The starting design was a 76-residue minibinder with two helices and two strands, modelled against a head-to-tail stopper protein from an unclassified Caudoviricetes phage.

Target sequence: MASSRVVIHLNGVDKKLIRMASKIDDMRTPLKRSETYMKGAIARRFNSGGGSRPWKPLSPATIKRHPHRAGGKPLLDTGRLKNSVSSGDIGKITGKRLYISLGSAVKYAAAHNFGYKQIPKREFLYFDETDEKMIKRIFEDWVREVTS

Starting binder sequence: DKEEEIEKALEQAFEAFKKVVSNMRIREAEPDDSDDDHVDPHLELSVDKDGDDLEKKLKKAIKKALELIAELKEEE

Folding the sequences together gives this model.
């Protein structure tokens, strides 16, 4: 065969394959990085009064009934609700999906986040467009790290 | 022939990692429509390997490729 031959560059291919095999279980890394980003984003919503989904101010009727709340930001008092946001366990759904959750189990968290009766909806546990872009970037950076 | 299978395994590994991005999902908890108000508010971030055992297929392809590389090294 006087023709050219395809030369496979085996230098480093086995090391790259071994790294990829070890990193498939390391998909928790981009999840944890995304969690860290989201905790910051949620905290900023409390400080700004809702972030990209601004919270309704306290009603004049509420202030009239409870004058000590005049001028205060909704949901930001001692910081208890803000500090209640915590991670659940990283787990598998059906054994093939890795997930992490961020949530609050304090009783009044649901009433504010979803709205309930006379309590207006004041979301703090949501994804906006910026959050989605940042999480996608975190995953893309991780893929680049693993495959380089 | 062995070289072709090694290249195929590399392609499969790259495609599996690229699918991680496409299988990433974000979800917000929604309140129940019933009179039950016990749904805790939360966010979920997940990597969806659902659909075809990406992890298992990746590890199998890598294992085969590593065996073939070892055979080529023994041949010099």
């Amino acid at each position: 065969m006087a023709s050219s031959r395809v030369v496979i560059h085996l230098n480093g291919v086995d090391k790259k394959l071994i790294r990829m095999a070890s990193k498939i279980d390391d998909m928790r890394t981009p999840l944890k990085r995304s969690e860290t980003y989201m905790k910051g984003a949620i905290a900023r919503r409390f400080n700004s009064g809702g972030g990209s989904r601004p919270w309704k101010p306290l009603s004049p009727a509420t202030i009239k009934r409870h004058p000590h709340r005049a001028g205060g930001k909704p949901l930001l008092d001692t910081g208890r609700l803000k500090n209640s946001v915590s991670s659940g366990d990283i787990g598998k759904i059906t054994g093939k999906r890795l997930y992490i959750s961020l949530g609050s189990a304090v009783k009044y968290a649901a009433a504010h986040n979803f709205g309930y009766k006379q309590i207006p909806k004041r979301e703090f546990l949501y994804f906006d467009e910026t959050d989605e872009k940042m999480i996608k970037r975190i995953f893309e950076d991780w893929v680049r790290e693993v495959t380089s | 022939d062995k070289e072709e299978e090694i290249e195929k395994a590399l392609e499969q590994a790259f495609e599996a990692f690229k699918k991680v991005v496409s299988n990433m999902r974000i979800r917000e908890a929604e309140p129940d429509d019933s009179d039950d108000d016990h749904v805790d508010p939360h966010l979920e971030l997940s990597v969806d390997k659902d659909g075809d055992d990406l992890e298992k297929k990746l590890k199998k392809a890598i294992k085969k490729a590593l065996e073939l590389i070892a055979e080529l090294k023994e041949e010099e």

The binder's helices lay along a largely hydrophobic helical surface of the target that included Leu10, Leu17, Met20 and Ile24. Its first strand ran past the target's Phe127 and Ile135, while its second paired through backbone hydrogen bonds with the target strand carrying Leu98, Ile100 and Leu102. The loop between the binder's strands reached the target's Phe114.

Nothing was tested in the laboratory, and all structures and effects on binding were computed. Each design carried one swap and was compared with the template, the best design up to that point.

## Design 1: Glu28

Swapping glutamate 28 to leucine left predicted affinity about the same, and the template was kept. In the binder's first strand, Glu28 had formed a salt bridge with the target's Arg53 and a hydrogen bond to the backbone of Phe127, while lying near the like-charged Glu123. Leucine instead packed against the target's Phe127, Glu132 and Ile135, which may have compensated for the lost polar contacts.

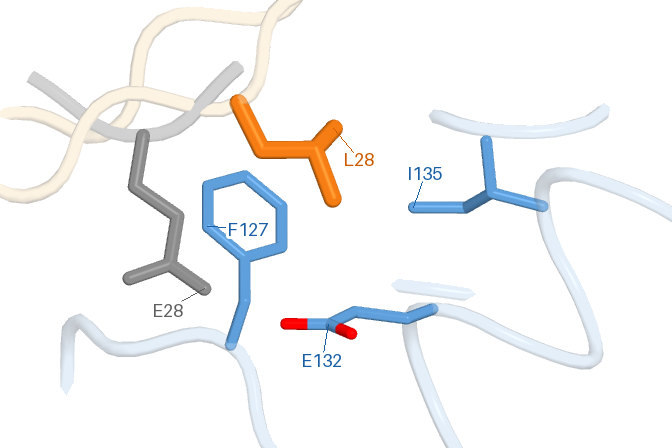
Glutamate 28 to leucine near the target's Phe127, Glu132 and Ile135, with the old binder laid onto the new pose (old side chain gray, new orange, target residues blue). Throughout, dashed lines are the polar contacts of just the one model drawn; the discussion ignores those that don't recur across predictions.

## Design 2: His42

With histidine 42 changed to glycine, predicted affinity fell sharply, and the model could no longer place the binder reliably. His42, in the second strand, had only grazed the target's Ser101, Leu102, Gly103 and Leu125. Such light contacts hardly explained the loss, but glycine's flexibility may have destabilized the strand.

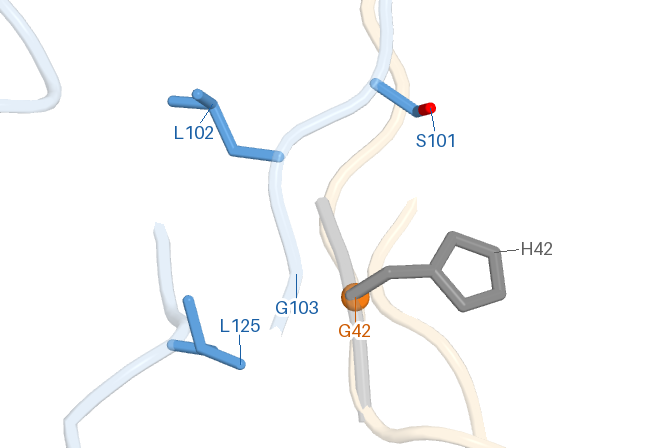
Histidine 42 to glycine beside the target's Ser101, Leu102, Gly103 and Leu125.

## Design 3: Glu28

The swap of glutamate 28 to glycine was strongly disfavored by the calculation. No dependable binding arrangement emerged. Since leucine had been tolerated, losing the salt bridge to the target's Arg53 was unlikely to be the whole cause. The position more probably needed a side chain to supply packing or to restrain the backbone.

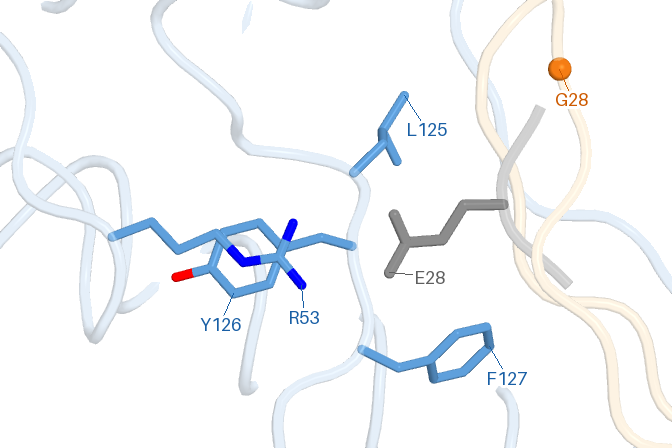
Glutamate 28 to glycine, laid onto the earlier design's pose, with the target's Arg53, Leu125, Tyr126 and Phe127.

## Design 4: Asp50

Changing aspartate 50 to glutamate had a neutral predicted effect and was not retained. This binder loop residue had just brushed the target's Lys96, and the longer acid made no lasting contact, so little appeared to be at stake.

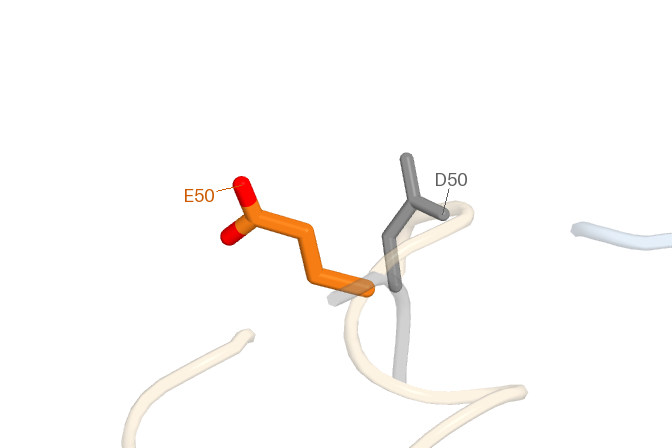
Aspartate 50 to glutamate, with the old binder laid onto the new pose and no target residue close enough to draw.

## Design 5: Arg25

Predicted affinity held steady when arginine 25 was swapped to aspartate, so the template stood. Arg25, in the first strand, had placed a positive charge near the target's Arg97. Aspartate removed that pairing but scarcely reached Arg97, perhaps explaining why reversing the charge achieved so little.

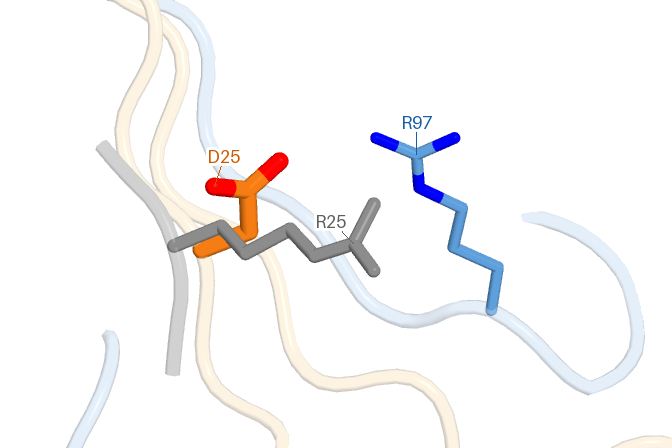
Arginine 25 to aspartate near the target's Arg97.

## Design 6: Leu45

The modelled interface deteriorated severely on swapping leucine 45 to lysine. From the second strand, Leu45 had packed against the target's Leu31, Ile100 and Ile135 and shared a backbone hydrogen bond with Ile100. The lysine variant had no reliable placement, probably because burying a charge among these nonpolar residues was too costly.

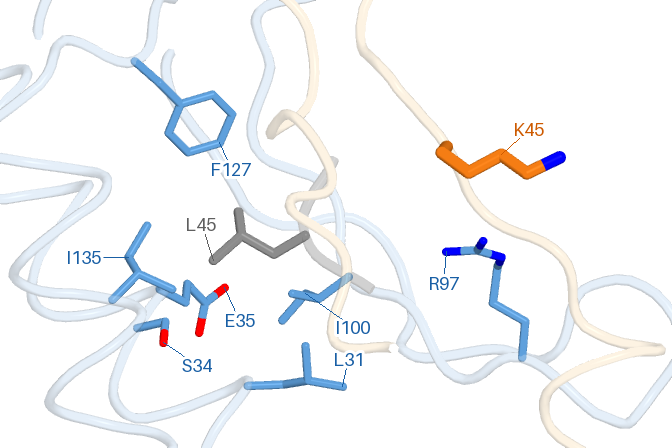
Leucine 45 to lysine, laid onto the earlier design's pose, among target residues including Leu31, Ile100, Phe127 and Ile135.

## Design 7: Ile26

Isoleucine 26 to arginine made no appreciable difference to predicted affinity and was set aside. Both side chains extended from the first strand to pack against the target's Phe127 and Glu132, and arginine added a salt bridge to Glu132. The cost of drawing charged groups away from water may have cancelled that gain.

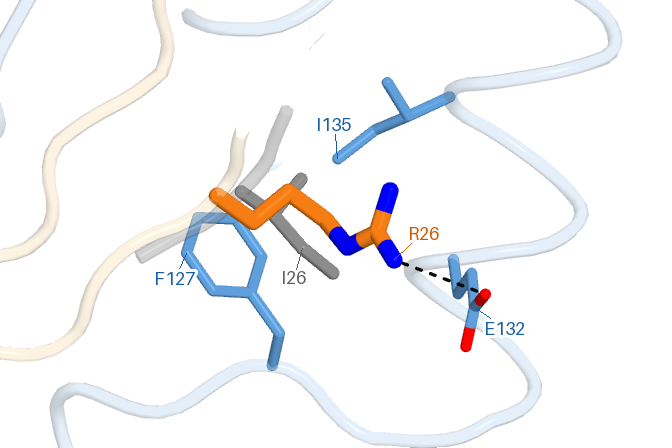
Isoleucine 26 to arginine beside the target's Phe127, Glu132 and Ile135.

## Design 8: Pro41

For proline 41 to isoleucine, predicted affinity was far lower, and the binder's position became uncertain. Pro41, in the loop before the second strand, had nestled against the target's Ala109, Ala110, Asn113, Phe114 and Leu125, with a backbone hydrogen bond to Ser104. Isoleucine is also nonpolar, so the site probably depended on proline's compact ring or its hold on the backbone.

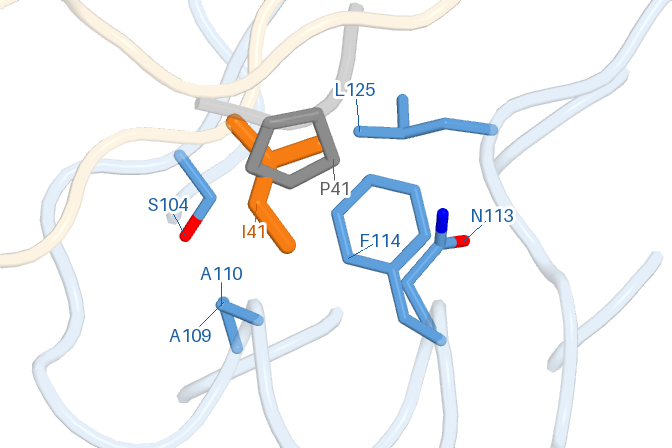
Proline 41 to isoleucine with the target's Ser104, Ala109, Ala110, Asn113, Phe114 and Leu125.

## Design 9: Leu43

Swapping leucine 43 to alanine had a strongly negative predicted effect, leaving no trustworthy model of the complex. In the second strand, Leu43 had rested on the target's Leu125, Tyr126 and Phe127 and made a backbone hydrogen bond with Leu102. Alanine can make the same backbone bond, which pointed to lost hydrophobic bulk as the likely cause.

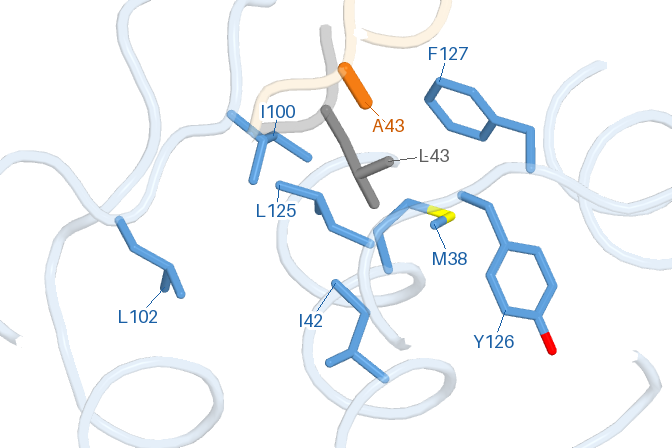
Leucine 43 to alanine among target residues including Leu102, Leu125, Tyr126 and Phe127.

## Design 10: Glu30

The calculation disfavored glutamate 30 to isoleucine, and the template was unchanged. This binder loop residue had made only glancing contact with the target's Phe114, and isoleucine made none consistently. The contacts did not explain the decline, although a nonpolar side chain left in water may have suited the loop poorly.

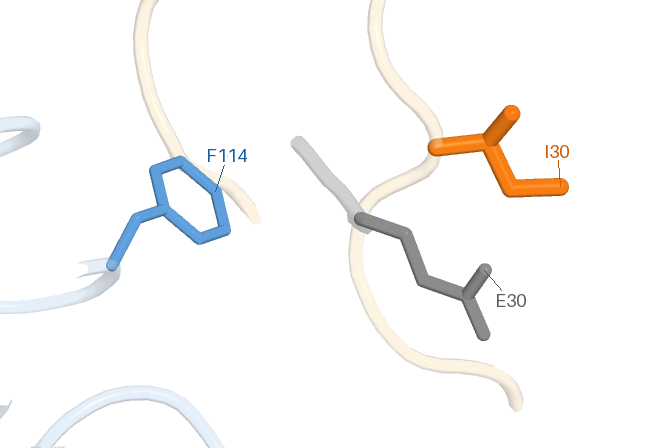
Glutamate 30 to isoleucine near the target's Phe114.

## Design 11: Phe14

Predicted affinity rose when phenylalanine 14 was swapped to lysine, and this design became the template. Phe14, in the first helix, had packed against the target's Lys16, Met20 and Thr147. Lysine kept the latter two contacts, plausibly through its hydrocarbon stem, but brought a like charge near Lys16. The aromatic ring appeared dispensable, yet the contacts gave no clear reason for the gain.

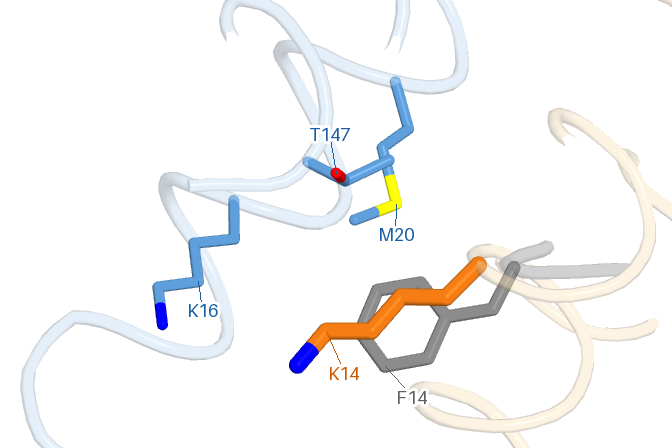
Phenylalanine 14 to lysine with the target's Lys16, Met20 and Thr147.

## Design 12: Lys73

Lysine 73 to alanine left the modelled interface about as good as the new template's and was not adopted. Near the end of the second helix, Lys73 had touched the target's Val7 and formed a salt bridge with Asp14. Alanine lost both, while the binder's Leu72 gained packing against the target's Leu10. The salt bridge seemed to contribute little overall.

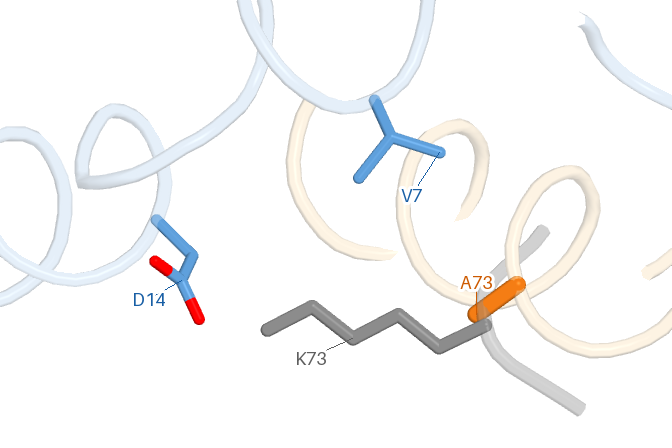
Lysine 73 to alanine near the target's Val7 and Asp14.

## Design 13: Phe17

The predicted effect of phenylalanine 17 to tyrosine was negligible, so phenylalanine stayed. In the template, this first-helix residue lay against the target's Met20, Lys23, Ile24, Trp142, Val143, Val146 and Thr147. Tyrosine added hydrogen bonds to the backbone of Met20 and Ile24 but lost packing with Lys23 and Val143, apparently an even trade.

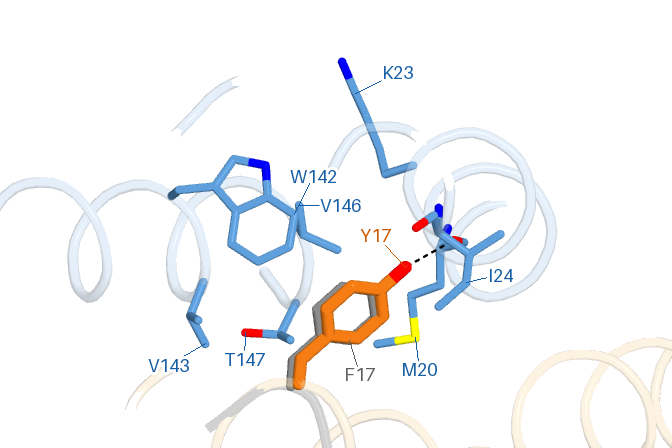
Phenylalanine 17 to tyrosine among target residues including Met20, Ile24, Trp142 and Val146.

## Design 14: Asp48

With aspartate 48 swapped to glutamate, predicted affinity was essentially unchanged, as was the template. In this background, both acids in the second strand only skimmed the target's Lys96 and Arg97. The extra length produced no firm charge pairing.

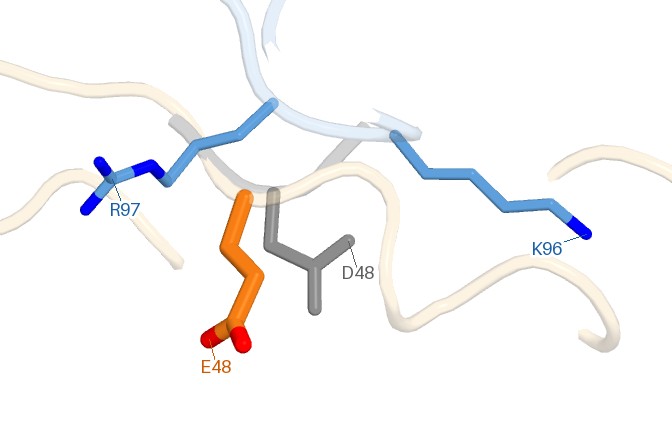
Aspartate 48 to glutamate beside the target's Lys96 and Arg97.

## Design 15: Phe17

Swapping phenylalanine 17 to methionine improved the modelled interface, and the swap joined Lys14 in the template. Methionine packed against the target's Met20, Ile24, Trp142, Val146 and Thr147, giving up Lys23 and Val143 as tyrosine had. Elsewhere, the binder's Ala13 gained contact with the target's Met20, and its Glu55 formed a salt bridge with Lys96. A slim, flexible side chain may have let the binder settle better than either ring did.

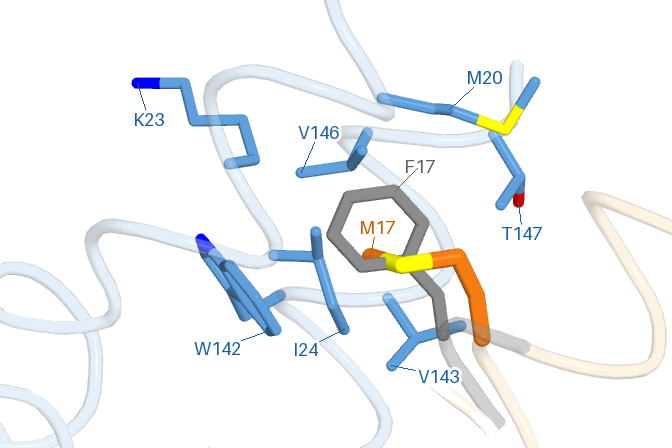
Phenylalanine 17 to methionine among target residues including Met20, Ile24, Trp142 and Val146.

## Design 16: Leu45

Leucine 45 to isoleucine was favored by the calculation and carried into the template. In the preceding template, Leu45 had contacted the target's Leu31, Leu98, Ile135 and Phe139. Isoleucine lost Leu98 but added Ser34, Ile100 and Phe127, and the backbone hydrogen bond moved from Leu98 to Ile100, its partner in the starting design. The binder's Lys49 also gained a salt bridge with the target's Asp25. Isoleucine branches next to the backbone, which suits strands, and it probably fitted this pocket better while preserving the nonpolar character that lysine lacked.

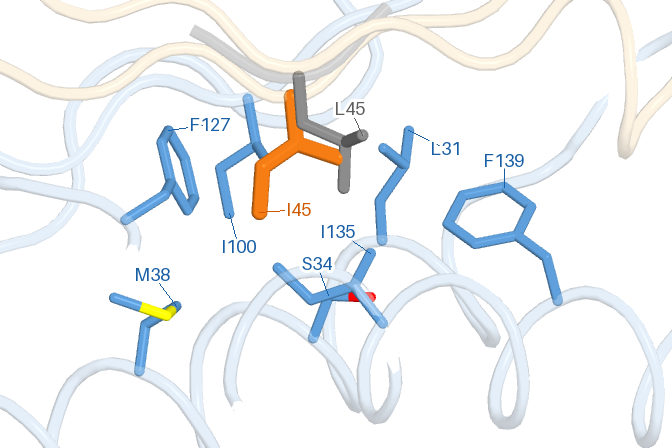
Leucine 45 to isoleucine among target residues including Leu31, Ile100, Phe127, Ile135 and Phe139.

## Design 17: Ile6

Predicted affinity barely moved with isoleucine 6 swapped to valine, and the template was retained. Early in the first helix, Ile6 had packed against the target's Leu10, whereas the shorter valine only grazed Leu10 and Val13. New contacts elsewhere, including the binder's Lys73 with the target's Leu10, may have offset the loss.

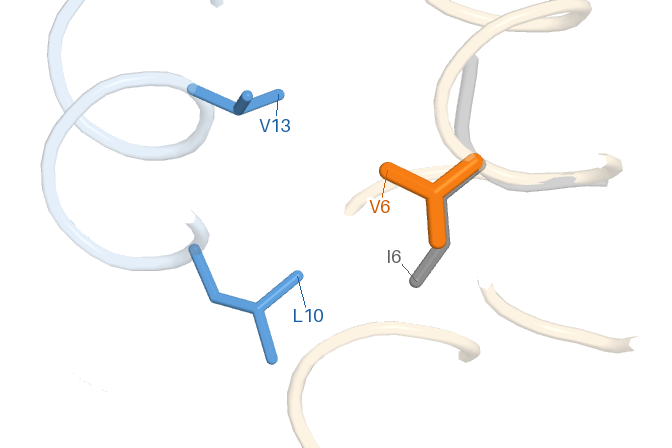
Isoleucine 6 to valine near the target's Leu10 and Val13.

## Design 18: Asp48

Aspartate 48 to glutamate, now made in the template carrying Met17 and Ile45, lowered predicted affinity and was dropped. Both acids again made only marginal contact with the target's Lys96 and Arg97. Farther away, the binder's Val20 lost the target's Phe139 and Val143, while its Val21 exchanged Glu140 for Val143. Looser helix packing may have been responsible, but the local contacts did not explain why a previously neutral swap now carried a cost.

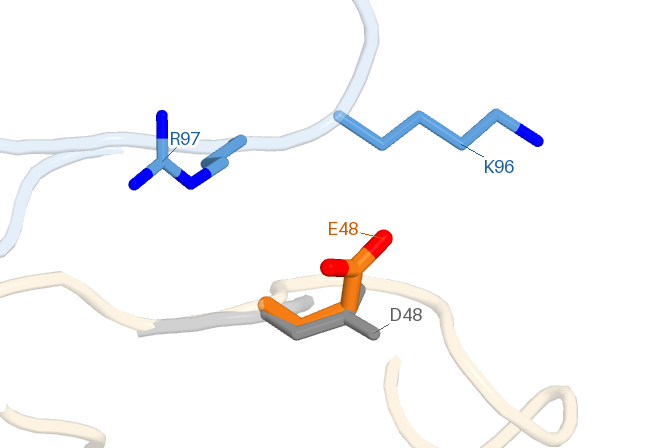
Aspartate 48 to glutamate with the target's Lys96 and Arg97.

## The resulting binder

Design 16 was the best overall, combining phenylalanine 14 to lysine, phenylalanine 17 to methionine and leucine 45 to isoleucine. Its predicted affinity was far higher than that of the starting design, and its interface was modelled with confidence.

Final binder sequence: DKEEEIEKALEQAKEAMKKVVSNMRIREAEPDDSDDDHVDPHLEISVDKDGDDLEKKLKKAIKKALELIAELKEEE

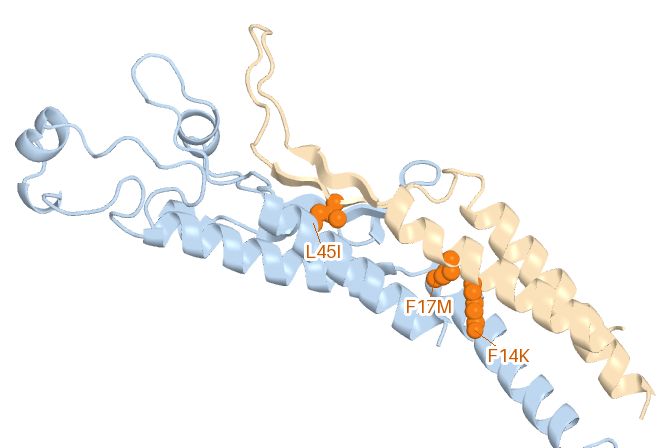
The whole final complex, with the target pale blue, the binder pale orange and the side chains that differ from the start as orange spheres.

The predictions favored a binder anchored by its second strand and the loop leading into it. That meant proline at position 41 against the target's Ala109 and Phe114, a bulky nonpolar residue at 43 against Leu125 and Phe127, and isoleucine at 45 among Leu31, Ile100 and Ile135. In the binder's first helix, they preferred methionine to an aromatic ring at 17, facing the target's Met20, Ile24 and Trp142, and lysine to phenylalanine at 14. Position 28 accepted either glutamate or leucine.

Salt bridges mattered less in the calculation, since adding one at binder position 26 or removing one at 73 changed little. The predictions argued most strongly against glycine at 28 or 42, isoleucine at 41, alanine at 43 and a buried lysine at 45. They also disfavored isoleucine at 30 and, once Met17 and Ile45 were present, glutamate at 48.